# Side-chain recognition between a minibinder and an iron-sulfur cluster carrier protein

Target, an iron-sulfur cluster carrier protein: MLAQVKQIIAVASGKGGVGKSTTAVNLALALQAEGKKVGLLDADIYGPSIAMMLGVAEGTRPAIADGKSFTPIMAHGLETMSMAYLVSDKTPMAWRGPMASGALQQILEQTDWGGLDVLVVDMPPGTGDIQLTLAQKAAVAGAVIVTTPQDIALLDAQKGIEMFTKVKIPVLGIVENMAVHLCSNCGHEDHIFGSGGGEKVAADYSTQLLGSMPLDRSIRERGDSGLPSVAAEPESDIAQRYGSVARQVIEQLAALDDSSGPEIVFD

Starting minibinder, 78 residues: SLERYKKYEGNQRFKFAMRVSQIYIKQMKENGLDSEEDKEEYLEELRGMIKDLVKESDDPREFDRDLFDFMKEEWDRQ

The site combined loops and helices of the target. The binder's first helix ran from a largely hydrophobic patch around target Ile64, Phe70 and Leu86 toward the helical surface bearing Met99, Ala103 and Gln106. Its second helix met target Arg61 and the loop from Val87 to Trp95.

All structures were computed, and each outcome came from comparing modelled interfaces, with nothing measured. Every variant was judged against the baseline, the best design up to that point.

## 1. Phe16Glu

Phe16Glu, in the first helix, brought a large predicted loss. The phenylalanine had rested against target Arg61, Pro62, Ile64, Phe70 and Leu86; with glutamate, the binder could not be placed reliably. Burying a carboxylate in this mostly nonpolar patch was probably too costly, even with an arginine nearby.

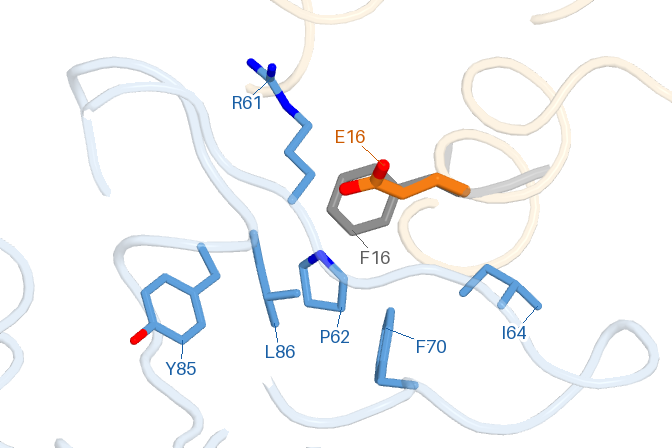
Phe16Glu laid onto the earlier pose, with the old side chain gray, the new one orange and target residues, including Ile64, Phe70 and Leu86, blue. The close-ups each come from a single predicted structure, whose polar contacts are dashed; some don't hold up in repeat predictions, and the text doesn't count them.

## 2. Phe16Asn and Glu45Leu

Combining Phe16Asn with Glu45Leu left the design far behind in the prediction, without a dependable pose. Asparagine put a small polar amide in place of the ring. On the second helix, leucine replaced a glutamate that had touched target Pro92 and Met93 and hydrogen-bonded to the Met93 backbone. Either edit could have been responsible.

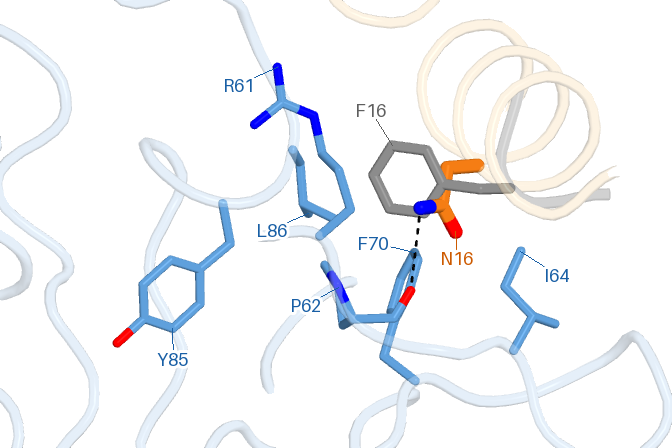
Phe16Asn beside target Arg61, Ile64, Phe70 and Leu86.

## 3. Glu56Gly

Predicted affinity was essentially unchanged by Glu56Gly, which was not kept. This second-helix glutamate had formed a salt bridge with target Arg61, whereas glycine made no lasting contact. The bridge apparently contributed little, as is common when water competes for both charges.

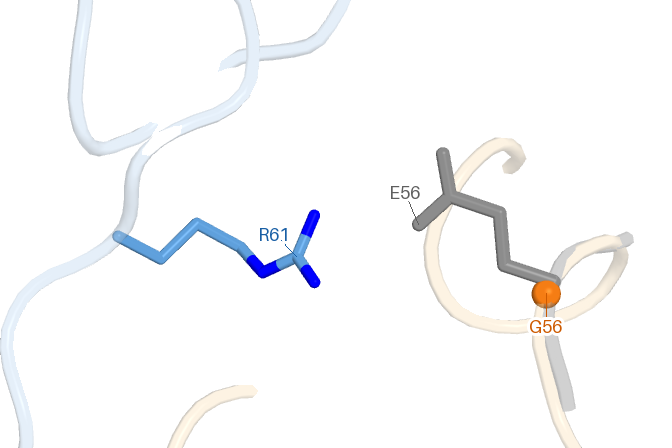
Glu56Gly and target Arg61.

## 4. Gln12Met and Glu56Lys

With Gln12Met and Glu56Lys, the design was predicted to bind far worse, and its placement became uncertain. In the first helix, Gln12 had touched target Ala63 and made a hydrogen bond to the Ile64 backbone that methionine could not reproduce. Lysine brought a positive charge to the position facing target Arg61. Since glycine had been tolerated there, repulsion or the loss of glutamine was a likelier cause than the missing salt bridge alone.

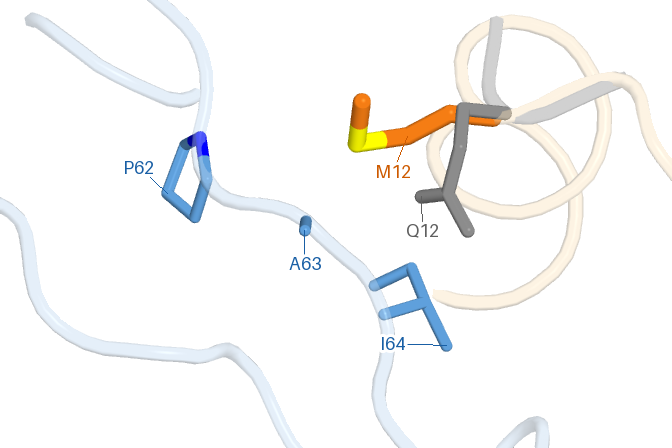
Gln12Met laid onto the earlier pose, near target Pro62, Ala63 and Ile64.

## 5. Lys15Ser

Lys15Ser came out ahead in the prediction and became the baseline. The first-helix lysine had only grazed target Ile64, while serine sat against it, perhaps because a short, uncharged side chain fitted more easily there. The gain came despite lost contacts between binder Tyr42, Glu45 and Met49 and target Ala94, Met93 and Val87, respectively.

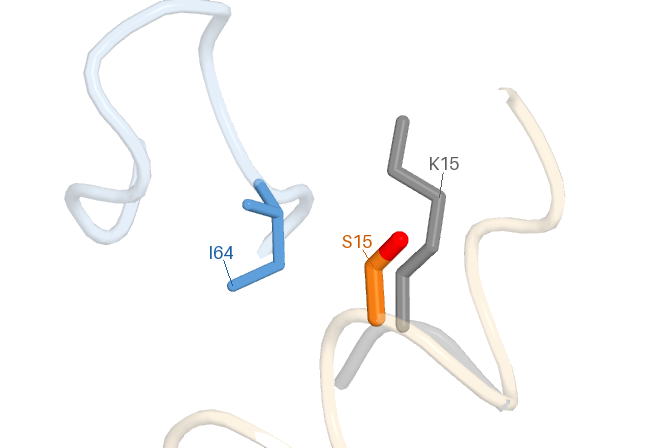
Lys15Ser next to target Ile64.

## 6. Gln27Phe

Predicted affinity decreased sharply with Gln27Phe, and no trustworthy pose emerged. From the first helix, the glutamine had hydrogen-bonded to target Gln106 and to the backbone of Gly102 and Ala103. A phenyl ring could satisfy none of these polar groups and may also have been too bulky so close to the target helix.

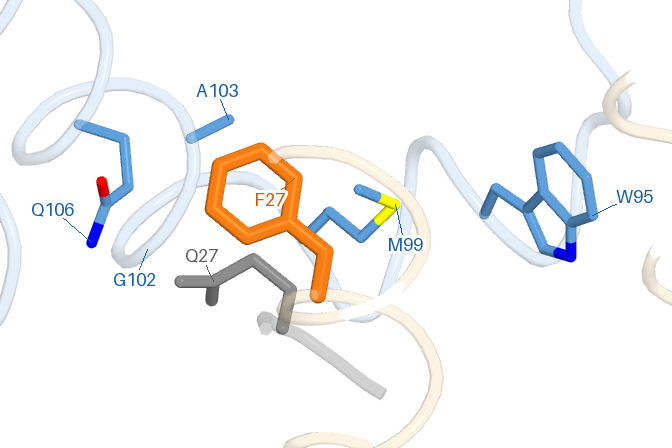
Gln27Phe with target Met99, Gly102, Ala103 and Gln106.

## 7. Phe16Ile and Arg19Asp

A large predicted loss followed Phe16Ile and Arg19Asp, about a turn apart in the first helix. The complex could no longer be modelled with confidence. Arg19 had lain along target Ile64, Lys68 and Phe70, hydrogen-bonding to Gln110 and the Lys68 backbone. Aspartate lacked that reach and reversed the charge, while isoleucine kept position 16 hydrophobic but changed its shape. The aspartate was chemically the harsher edit, although its effect was not isolated.

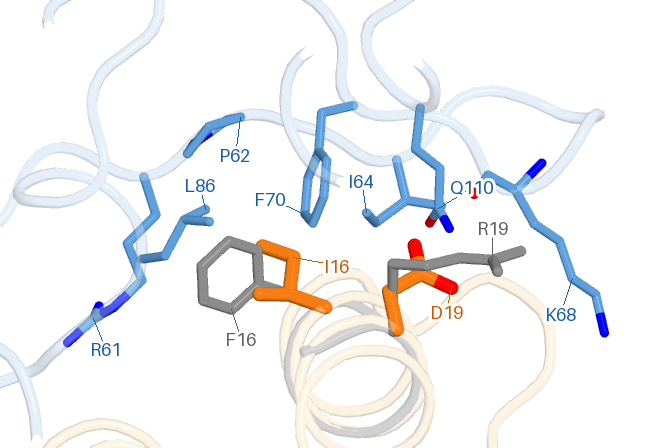
Phe16Ile and Arg19Asp laid onto the earlier pose, among target Ile64, Lys68, Phe70, Leu86 and Gln110.

## 8. Tyr42Gly

Tyr42Gly, in the second helix, produced a predicted gain and was carried forward with Lys15Ser. Neither the baseline's tyrosine nor the glycine touched the target consistently, and binder Val20 lost its contact with target Phe70. The contacts did not explain the improvement.

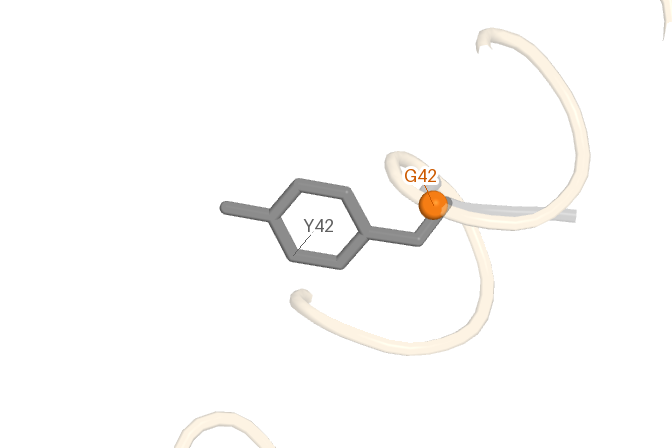
Tyr42Gly, with no target residue near enough to be drawn.

## 9. Asn31Trp

The Asn31Trp variant was predicted to bind worse and was dropped. The first-helix asparagine had rested on target Met99, and tryptophan reached Pro98 as well. Broader contact evidently was not enough, possibly because the rigid indole fitted poorly at this end of the site.

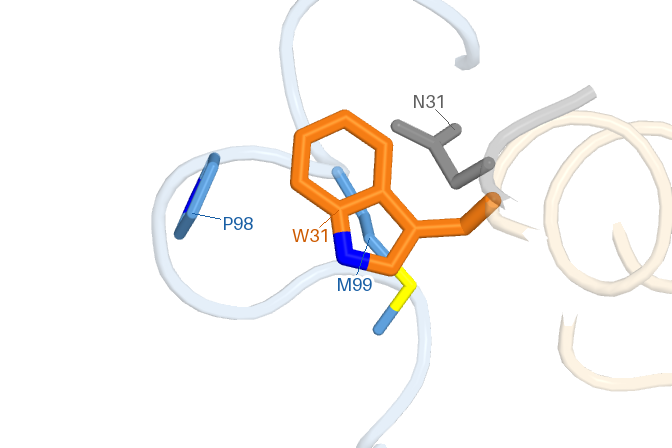
Asn31Trp beside target Pro98 and Met99.

## 10. Arg19Leu and Ile50Leu

Predicted affinity increased with Arg19Leu and Ile50Leu, and both entered the baseline. Leu19 gave up the arginine's hydrogen bonds but lay against target Lys68, Ser69 and Phe70, while binder Val20 regained its contact with Phe70. In the second helix, residue 50 only brushed target Ser88 before and after. Better nonpolar packing around Phe70 was a plausible explanation, but neither edit was tested alone.

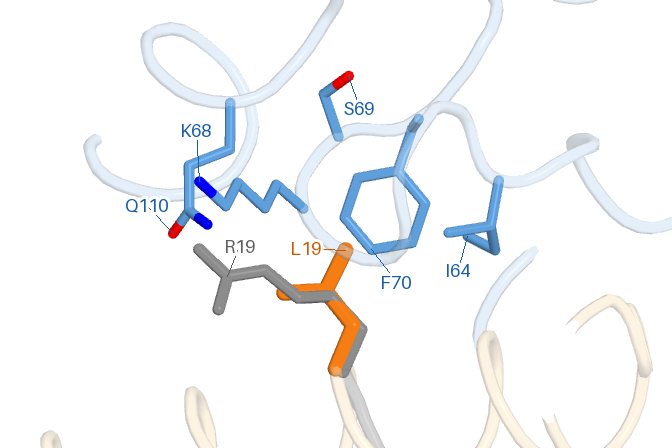
Arg19Leu with target Ile64, Lys68, Ser69, Phe70 and Gln110.

## 11. Phe16Val and Leu53Ala

Phe16Val with Leu53Ala came out about level in the prediction, so the baseline stood. Valine still met target Pro62, Ile64 and Leu86 but no longer Arg61 or Phe70, and the second-helix alanine scarcely reached Arg61. Binder Asp52 gained a backbone hydrogen bond to target Ser88, while binder Gln12 lost its bond to Ile64 and Val20 lost touch with Phe70. In this setting, position 16 apparently did not need an aromatic ring.

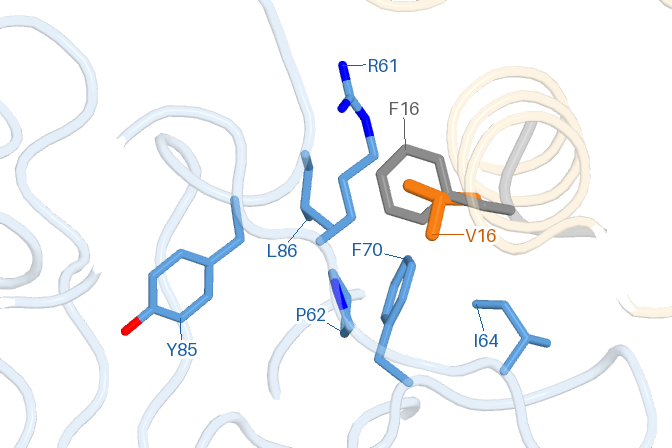
Phe16Val among target Pro62, Ile64, Phe70 and Leu86.

## 12. Phe16Leu and Tyr24Val

Together, Phe16Leu and Tyr24Val gave a design that was predicted to bind better, and it became the baseline. Leucine retained target Arg61, Ile64 and Phe70 but released Pro62 and Leu86. Farther along the first helix, valine kept the tyrosine's contact with target Trp95 and gave up Ala94 and Met99. Smaller aliphatic groups may have let the helix seat more comfortably, though their separate shares remained unknown.

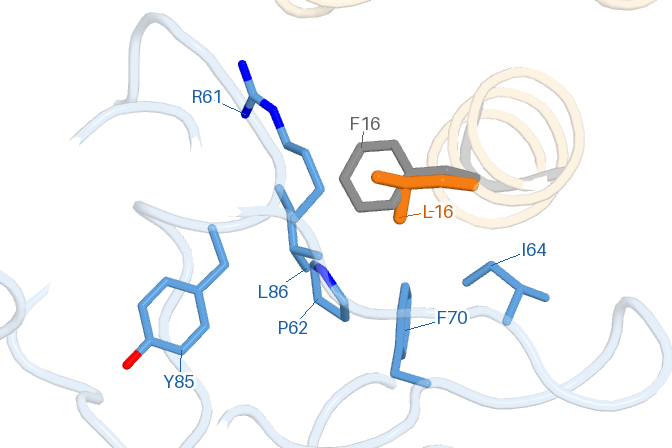
Phe16Leu beside target Arg61, Ile64, Phe70 and Leu86.

## 13. Leu53Pro

Leu53Pro fell behind the baseline in the prediction. The leucine's contact with target Arg61 disappeared, as did the salt bridge from binder Glu56. Binder Met49 also lost target Trp95, although binder Leu33 gained Met99. Proline lacks a backbone amide hydrogen and probably disturbed the second helix, which would explain why alanine had been tolerated in variant 11.

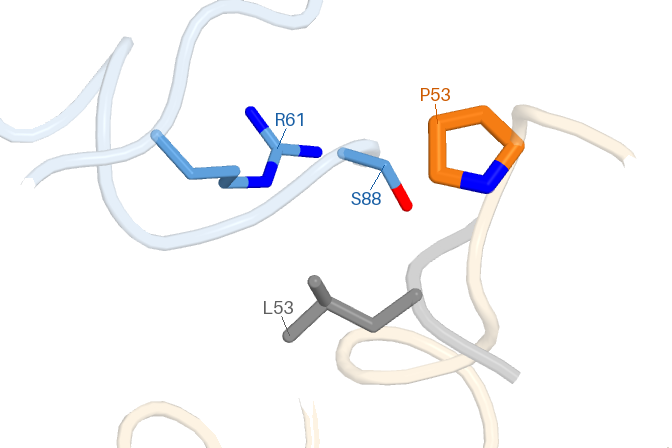
Leu53Pro, with the old binder laid onto the new pose, near target Arg61 and Ser88.

## 14. Ile23Trp

Ile23Trp caused a steep decrease in predicted affinity. This first-helix isoleucine had fitted against target Phe70, Ala103 and Gln106. Tryptophan kept Gln106 and reached Ile107 but lost the others, while binder Met49 picked up target Thr91. The indole was probably too large for the space between Phe70 and the target helix.

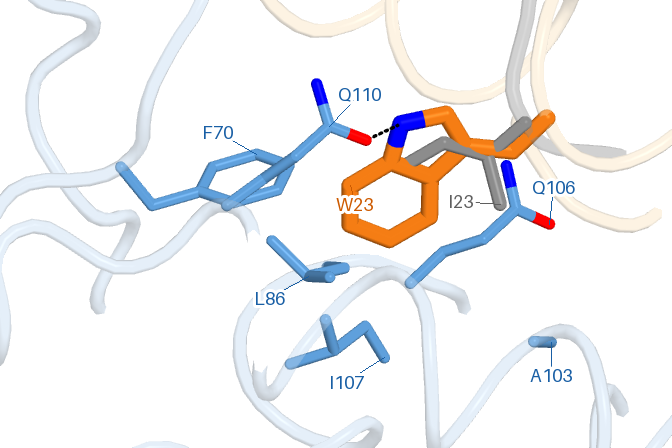
Ile23Trp among target Phe70, Ala103, Gln106 and Ile107.

## 15. Val20Met

Val20Met made no appreciable difference to predicted binding and was not retained. The longer side chain stretched from the first helix to target Leu86 while keeping Phe70. There seemed to be room for a flexible hydrophobic group, but little reward for filling it.

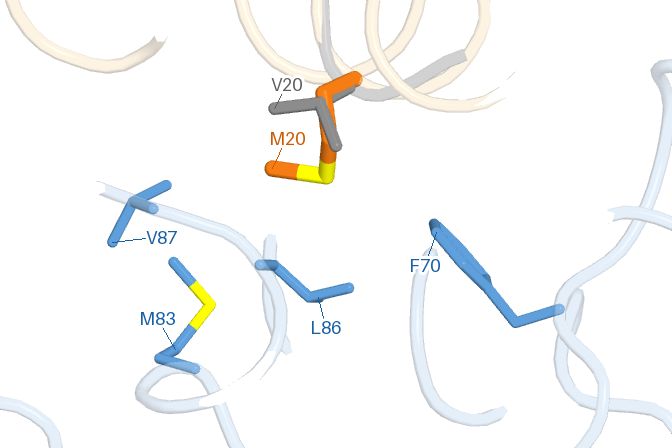
Val20Met with target Phe70, Met83, Leu86 and Val87.

## 16. Leu16Val

Leu16Val yielded neither a clear predicted gain nor a loss, and leucine stayed. Valine kept target Ile64 and exchanged Arg61 and Phe70 for Pro62 and Leu86. Binder Gln12 shifted its hydrogen bonding from the backbone of target Ile64 to that of Arg61 and Pro62. The patch appeared to accept either aliphatic arrangement.

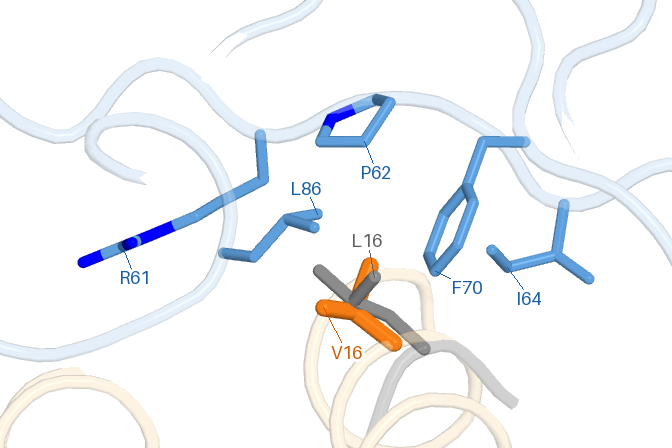
Leu16Val beside target Arg61, Pro62, Ile64, Phe70 and Leu86.

## The resulting design and the target's preferences

Variant 12 was the best overall and was predicted to bind far better than the start. It carried Lys15Ser, Phe16Leu, Arg19Leu, Tyr24Val, Tyr42Gly and Ile50Leu.

Final sequence: SLERYKKYEGNQRFSLAMLVSQIVIKQMKENGLDSEEDKEEGLEELRGMLKDLVKESDDPREFDRDLFDFMKEEWDRQ

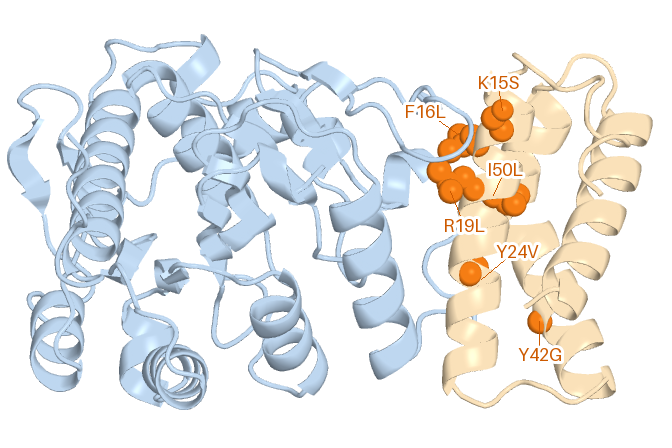
The final complex, with the target pale blue, the binder pale orange and the side chains that differ from the start shown as orange spheres.

The predictions favored a first helix with moderately sized aliphatic side chains at binder positions 16, 19, 20, 23 and 24, covering target Ile64, Phe70, Ala103 and Trp95. Leucine and valine served about equally at 16, as did valine and methionine at 20. Polar residues flanked this strip: a small serine at 15, and glutamines at 12 and 27 that hydrogen-bonded to the target, with the more direct evidence for Gln27. On the second helix, Met49 lay against the target loop around Ser88 but was never varied, the Glu56 salt bridge was dispensable, and glycine was favored over tyrosine at 42 for no evident reason.

The predictions disfavored glutamate at binder position 16, bulky aromatics at 23, 27 and 31, and proline at 53. Asparagine at 16, leucine at 45, aspartate at 19, methionine at 12 and lysine at 56 also warranted caution, although each appeared only alongside another edit.